# A nanobody against a DUF5615 family PIN-like protein

The surface this nanobody covers is made mostly of helices and a neighboring loop, with acidic side chains lying among nonpolar ones. It belongs to a DUF5615 family PIN-like protein from Saprospirales. All structures here are computed, so every effect on binding is a prediction rather than a measurement.

Target sequence: MLRFKLDENFSPSLTLKFKKRGFDAESVLDEKLSGSPDEDIFNICKLENRCLITLDLDFSNIIRFPADQTNGIIVVRPNRPANFEVMQTMTNLLLDQLSKNDPKGCLWILEPHQLRIRKPETE

Starting nanobody: QVQLVESGGGLVQAGGSLRLSCAASGSISSIGLAGWYRQAPGKQREVVATSINPDKTLYADSVKGRFTISRDNDKNTVDLQMNNLKPEDTADYYCRAALVFSESYSEVYWGQGTQVTVSS

Predicted structure:
Amino acid sequence: MLRFKLDENFSPSLTLKFKKRGFDAESVLDEKLSGSPDEDIFNICKLENRCLITLDLDFSNIIRFPADQTNGIIVVRPNRPANFEVMQTMTNLLLDQLSKNDPKGCLWILEPHQLRIRKPETE
Amino acid sequence: QVQLVESGGGLVQAGGSLRLSCAASGSISSIGLAGWYRQAPGKQREVVATSINPDKTLYADSVKGRFTISRDNDKNTVDLQMNNLKPEDTADYYCRAALVFSESYSEVYWGQGTQVTVSS
């Protein structure tokens, strides 16, 4: 079962969409983690064995946040302001990709028209 | 000045126990999110245990069932009880904690570290 931690930009209804697809999903809102430094969020996700899903581009920095030590990091990049409809669209796109690909150890950058995946380096 | 001070490290035989303590020195209101990290020679620092709040603790898989993180809000301390120690637990151990000064102000601090050596 794939397990996720969603940042505060994902509403409770969007978190529920992950659960309805059979995923074990939690939100940083549920654990009073909003406002925590990025390093603490990263380490909590690592300890919980959860893939982080976020809009924060800082998490794409592989030196600060090495995804290969985690169950994955997914950075969602809408091409416009992230209103309700945009977030629904991006969430549906993400859920479709998760049915096809396992993010474990990978950095994903999801845009409306493409998914970029950085896989672990072997050397 | 406010700082975190670790103590309790040392040399111990495999199978033994140590208790590490992390104390906030100075005037603070409370400790928020806190954790213990370790760095073995030539390796990256890794998280070992986290106390998100008094009711929720998390552990790296390598230490589950052997290590216990706990806090004492009266003393403003965060401790790591390490049981059944193994040579692979040898590392410098670091405390990291959010120190709360008021309802609207906290800062994250690192301790300077304490060495744990587990001999086989």
């Amino acid at each position: 079962m794939l397990r996720f931690k969603l940042d505060e930009n994902f509403s409770p209804s969007l978190t529920l969409k992950f659960k309805k697809r059979g995923f074990d999903a939690e939100s940083v809102l549920d654990e009073k983690l909003s406002g925590s430094p990025d390093e603490d969020i990263f380490n909590i996700c690592k300890l919980e064995n959860r893939c982080l899903i976020t809009l924060d581009l800082d998490f794409s920095n592989i030196i600060r946040f090495p995804a290969d030590q985690t169950n994955g990091i997914i950075v969602v990049r809408p091409n416009r302001p992230a209103n309700f409809e945009v977030m629904q669209t991006m969430t549906n796109l993400l859920l479709d990709q998760l049915s096809k690909n396992d993010p474990k150890g990978c950095l994903w950058i999801l845009e409306p028209h493409q998914l970029r995946i950085r896989k672990p380096e072997t050397e | 000045q406010v700082q975190l001070v670790e103590s309790g490290g040392g040399l111990v035989q495999a199978g033994g126990s140590l208790r590490l303590s992390c104390a906030a020195s100075g005037s603070i209101s409370s400790i928020g999110l806190a954790g213990w990290y370790r760095q073995a020679p030539g390796k990256q620092r890794e998280v070992v245990a986290t106390s998100i709040n008094p009711d929720k603790t998390l552990y790296a898989d390598s230490v589950k069932g052997r290590f216990t993180i706990s806090r004492d809000n009266d003393k403003n301390t965060v401790d790591l009880q390490m049981n059944n120690l193994k040579p692979e637990d040898t590392a410098d151990y670091y405390c990291r904690a959010a120190l709360v000064f008021s309802e609207s102000y906290s800062e994250v601090y690192w301790g300077q570290g304490t060495q744990v050596t587990v001999s086989s």

Numbering runs sequentially along each chain, without an antibody scheme. Each step makes substitutions in the incumbent, the best design so far, and is compared with it.

## Step 1: L33Y

The binder's L33, in CDR1, rests against target D40. What does tyrosine do here?

The variant is more likely to bind, by the model, and becomes the incumbent. Y33 packs against target L33, S36 and D40 and hydrogen-bonds to D40, while binder R96 gains packing on D40. A broad ring with a hydroxyl probably suits this partly nonpolar, partly polar patch.

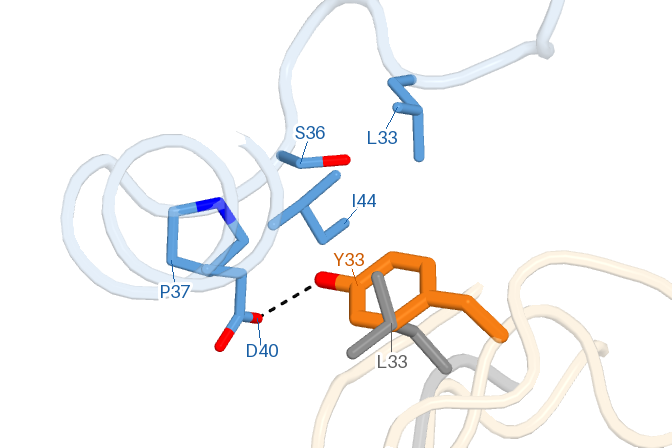
L33Y near target L33, S36 and D40, with the old side chain gray, the new one orange and target residues blue. Only one of the repeated predictions is pictured each time, with dashes for its possible hydrogen bonds; the text goes by what most predictions agree on, which may be fewer bonds.

## Step 2: Y59W

Binder Y59, in CDR2, only grazes target L47. How does tryptophan compare?

A weaker binder is expected, so Y59 stays. W59 finds no lasting contact and the nanobody shifts on the target, perhaps to accommodate the larger ring.

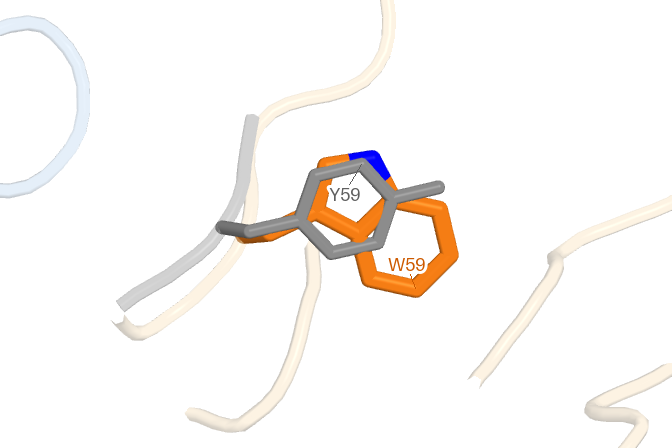
Y59W, with no target residue close enough to draw.

## Step 3: T57S

Binder T57, also in CDR2, has no stable contact with the target. Does its methyl group matter?

By the model, the serine variant is less likely to bind, and it is dropped. S57 makes no stable contact either, but the pose moves and binder R96 loses its packing on target D40. Threonine may help shape the loop.

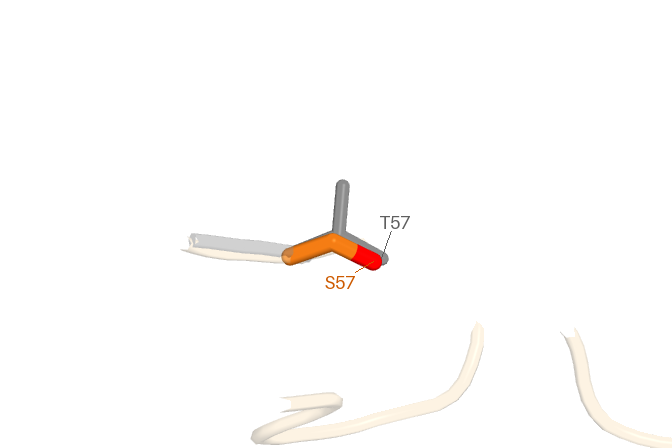
T57S, with the old binder laid onto the new pose and no target residue near enough to show.

## Step 4: L58F/R96H

The binder's L58 (CDR2) lies against target L47 and E48, and its R96 (CDR3) forms a salt bridge with target D40. What follows from changing both?

The pair is expected to give a much weaker binder and is discarded. The model cannot place it reliably. Mostly uncharged histidine could forfeit the salt bridge, or phenylalanine could crowd its neighbors; this step cannot separate them.

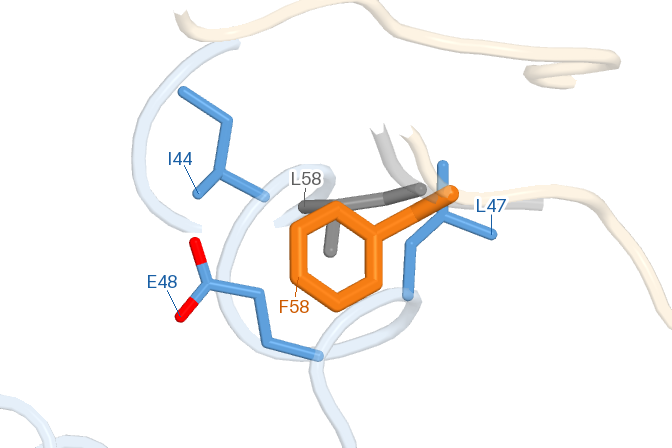
L58F beside target I44, L47 and E48.

## Step 5: Y33N/K56N

Binder Y33 touches target L33, S36 and D40. Binder K56, in CDR2, forms salt bridges with target E26, E31 and E48, close to the like-charged target K5. How do two asparagines fare?

This design is far less likely to bind, by the model, and is set aside. No dependable pose emerges. A ring and a charge go together, so neither loss can be blamed yet.

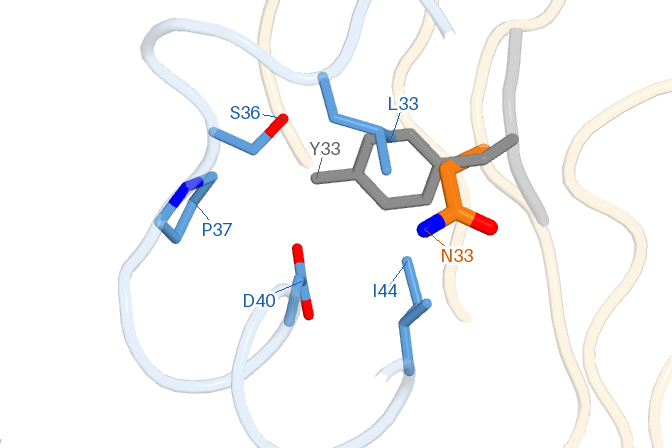
Y33N near target L33, S36 and D40, with the variant laid onto the earlier pose.

## Step 6: Y33N

What if only binder Y33, with its packing and its hydrogen bond to target D40, becomes asparagine?

Again a much weaker binder is expected, and Y33 stays. This substitution alone leaves the pose uncertain. Asparagine can hydrogen-bond, but probably lacks the reach and surface of the ring.

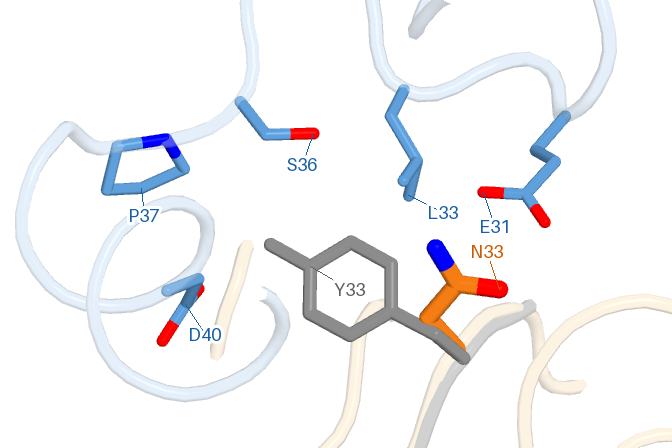
Y33N near target E31, L33, S36 and D40, with the variant overlaid on the earlier pose.

## Step 7: T50I/I52L

In the binder's CDR2, T50 brushes target I44 and L47, and I52 packs against I44. What do isoleucine and leucine make of these positions?

Together they make the design far more likely to bind, by the model, and it becomes the incumbent. I50 packs against target N43, I44 and L47, while L52 reaches target L33 as well as I44. Fuller burial of this nonpolar patch is the likely reason, though the credit cannot be divided.

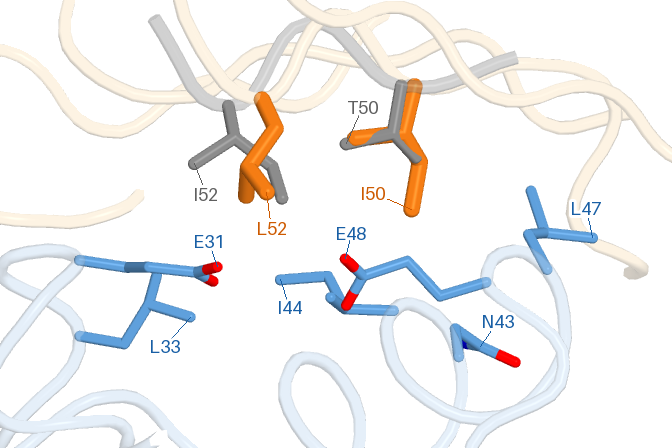
T50I/I52L facing target L33, N43, I44 and L47.

## Step 8: R96K

Binder R96 packs against target D40 and pairs with its charge. Is lysine equivalent?

The variant is expected to be a much weaker binder, so R96 remains. K96 keeps both the packing and the salt bridge, so the contacts do not explain the drop. Arginine's flat guanidinium group may engage the carboxylate with better geometry.

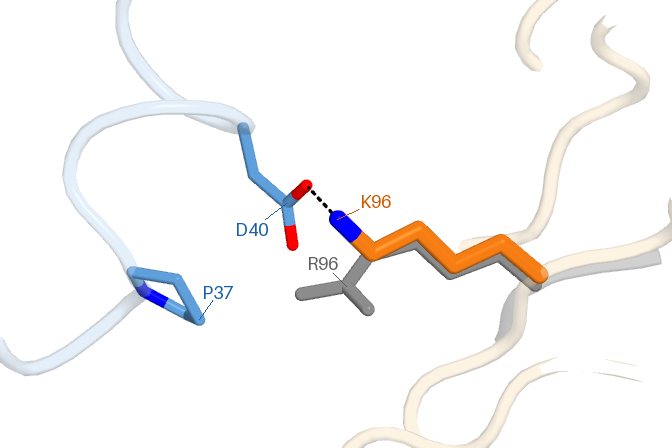
R96K beside target P37 and D40.

## Step 9: Y33I

Binder Y33 covers target L33, S36 and D40, hydrogen-bonding to the last. What happens with a branched, nonpolar side chain?

The model rates it less likely to bind, and tyrosine is kept. I33 only skims those residues and target I44. Binder Q44 gains a hydrogen bond to target Q69, but the binder's L52, K56 and R96 lose contact or packing with target L33, E26 and D40, respectively. Isoleucine seems too short here, and it has no hydroxyl.

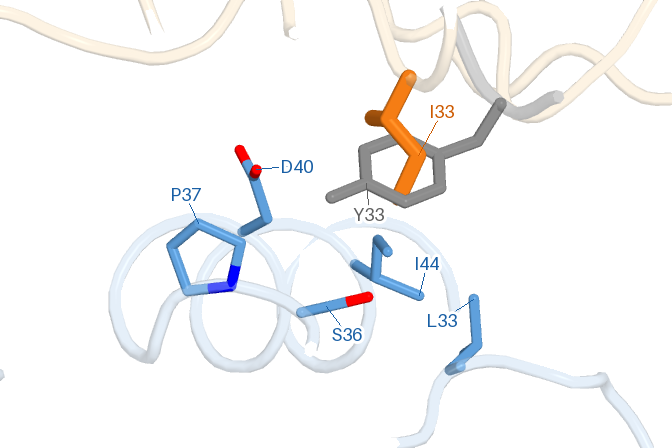
Y33I among target L33, S36, D40 and I44.

## Step 10: K56Q

Binder K56 bridges to target E26, E31 and E48, with the positive target K5 and R50 nearby. What does removing its charge do?

The variant is about as likely to bind, by the model, and the incumbent stands. Q56 holds no lasting contact. The salt bridges may be worth little, offset by repulsion and by the cost of shedding water.

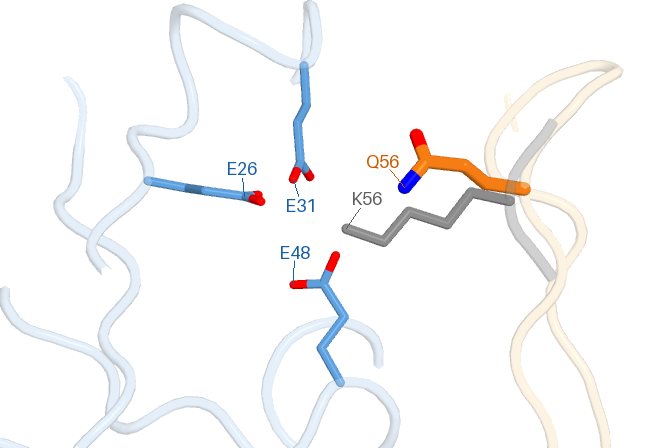
K56Q near target E26, E31 and E48.

## Step 11: L58H

Binder L58 sits against target L47 and E48. How does histidine sit there?

A weaker binder is expected, and L58 is retained. H58 touches the same residues, but binder L52 loses target L33 and binder K56 loses its bridge to target E48. A polar ring may suit target L47 less well and unsettle CDR2.

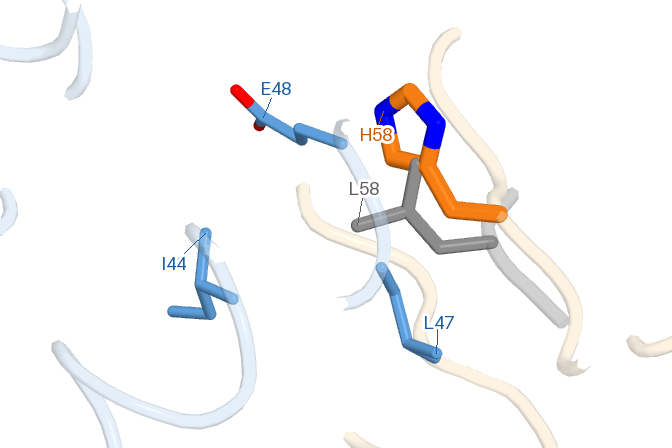
L58H beside target I44, L47 and E48.

## Step 12: V108Y

Binder V108, in CDR3, packs against target P37. What does a larger, aromatic residue do?

This design is expected to be a stronger binder and takes over as incumbent. Y108 covers target S36 as well as P37. The binder's framework residue Y37 gains packing and a hydrogen bond with target N43, although binder R96 loses its packing on D40. Aromatic rings often stack well on proline, which may help here.

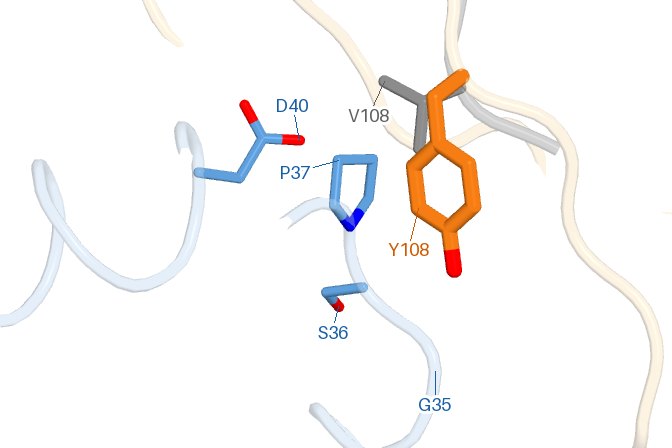
V108Y next to target G35, S36, P37 and D40.

## Step 13: Y33A/Y108H

Binder Y33 now hydrogen-bonds to both target S36 and D40, and binder Y108 lies on S36 and P37. What comes of shrinking both?

By the model, the result is far less likely to bind, and both tyrosines stay. A33 has no stable contact and H108 keeps only P37. Binder Y37 loses target N43, and binder L52 loses target L33. Removing the ring at 33 is a plausible cause, but this step does not isolate it.

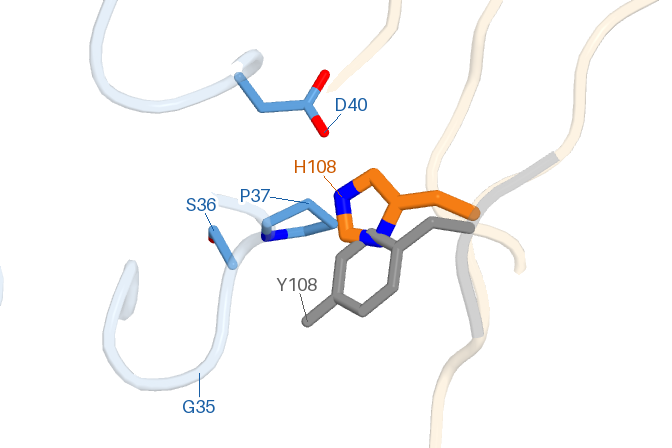
Y108H near target S36 and P37.

## Step 14: R96Y

Binder R96 holds its salt bridge to target D40. How does tyrosine serve in its place?

The expectation is a much weaker binder, so arginine is kept. The model finds no trustworthy pose. Tyrosine offers neither the charge nor the shape of arginine, and the lysine result suggests that charge alone is insufficient.

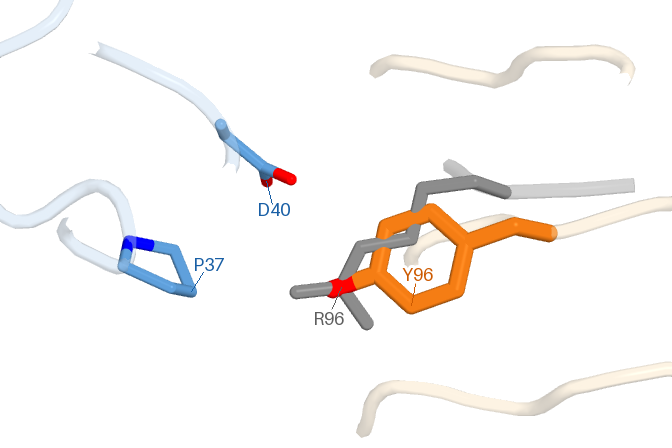
R96Y beside target P37 and D40.

## Step 15: Y33I

Binder Y33 packs on target L33, S36 and D40 and hydrogen-bonds to the latter two. How does isoleucine fare now that binder Y108 is present?

It is again less likely to bind, by the model, and is dropped. I33 packs against target L33 and I44, while Y108 gains a hydrogen bond to S36 and packing on D40. That apparently cannot repay the loss of Y33's hydrogen bonds, binder Y37's bond to target N43 and binder L52's contact with target L33.

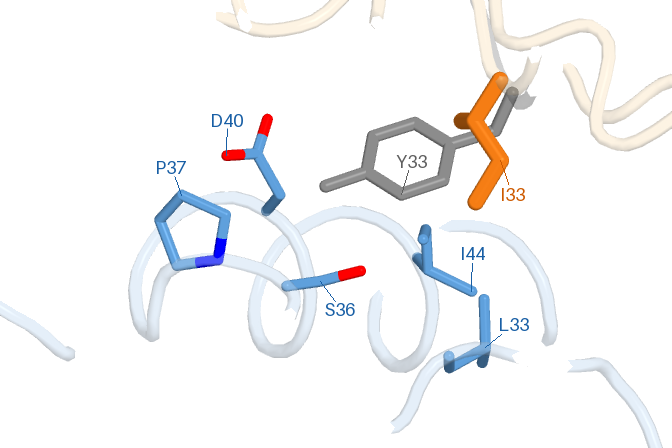
Y33I with target L33, S36, D40 and I44.

## Step 16: Y33K

Binder Y33 lies against the acidic target D40, along with L33 and S36. What does a positive charge do there?

Lysine is expected to make a much weaker binder, and the incumbent holds. No reliable pose is found. A flexible, charged chain probably replaces the ring's packing poorly, and binder R96 already pairs with D40.

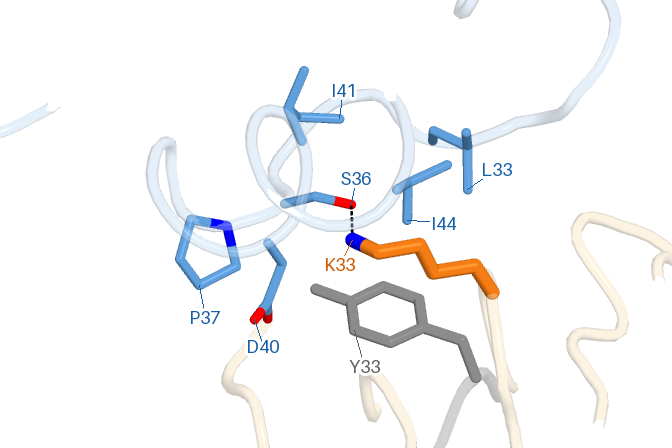
Y33K near target L33, S36, D40 and I44.

## Step 17: Y33F/R96F

The binder's Y33 and R96 both engage target D40, by hydrogen bond and salt bridge. What if both become phenylalanine?

The model finds this design far less likely to bind, and it is discarded. Its placement is uncertain, plausibly because D40 loses both polar partners. Since R96 changes too, the value of Y33's hydroxyl alone remains unknown.

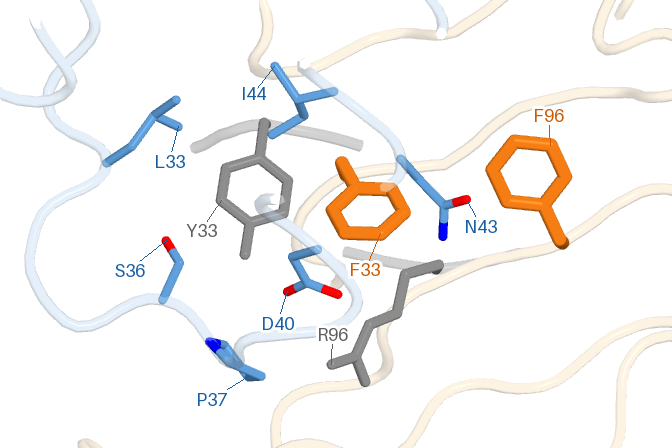
Y33F/R96F around target L33, S36, P37 and D40.

## Step 18: Y108H

Binder Y108 packs against target S36 and P37. What does histidine do on its own?

The variant is expected to be about as strong a binder, and Y108 stays. H108 touches only P37, so a ring on the proline may be enough. This points to Y33A as the main cause of the drop in step 13.

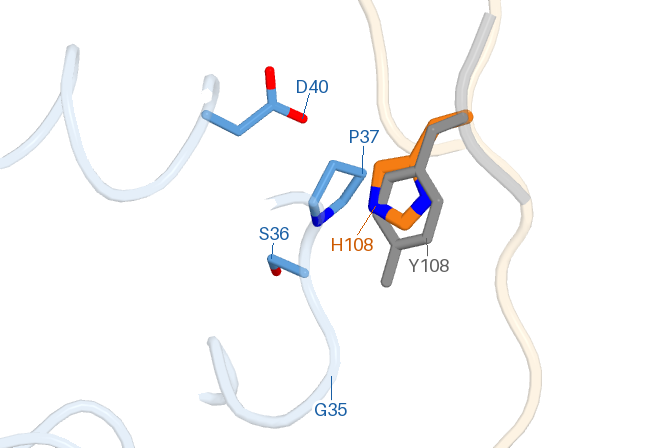
Y108H beside target G35, S36, P37 and D40.

## The resulting design

The best design carries L33Y/T50I/I52L/V108Y. Its modeled interface is confident, and it is expected to be a much stronger binder than the starting nanobody.

Final sequence: QVQLVESGGGLVQAGGSLRLSCAASGSISSIGYAGWYRQAPGKQREVVAISLNPDKTLYADSVKGRFTISRDNDKNTVDLQMNNLKPEDTADYYCRAALVFSESYSEYYWGQGTQVTVSS

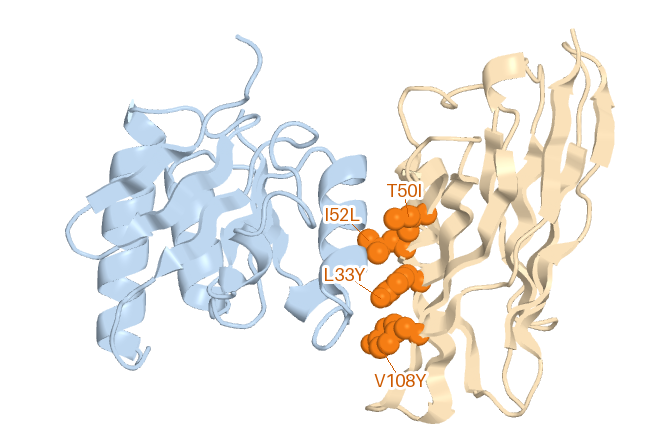
The final complex, with the target pale blue, the binder pale orange and side chains that differ from the start as orange spheres.

## What this target wants

The predictions favor two partners for target D40: tyrosine at binder position 33, which also covers target L33 and S36, and arginine at binder position 96. They disfavor small, aliphatic or charged replacements at 33, and even lysine at 96.

Over target L33, I44 and L47, they favor aliphatic side chains: the binder's I50 and L52, tested only together, and L58 rather than histidine. The binder's framework adds V47 against target N43 and L47, and Y37 against N43. Target P37 appears to prefer a ring at binder position 108, either tyrosine or histidine.

Binder K56 can give way to glutamine with little predicted effect, despite its salt bridges. The predictions advise against serine at binder position 57 and tryptophan at 59, both of which shift the pose with little or no direct contact.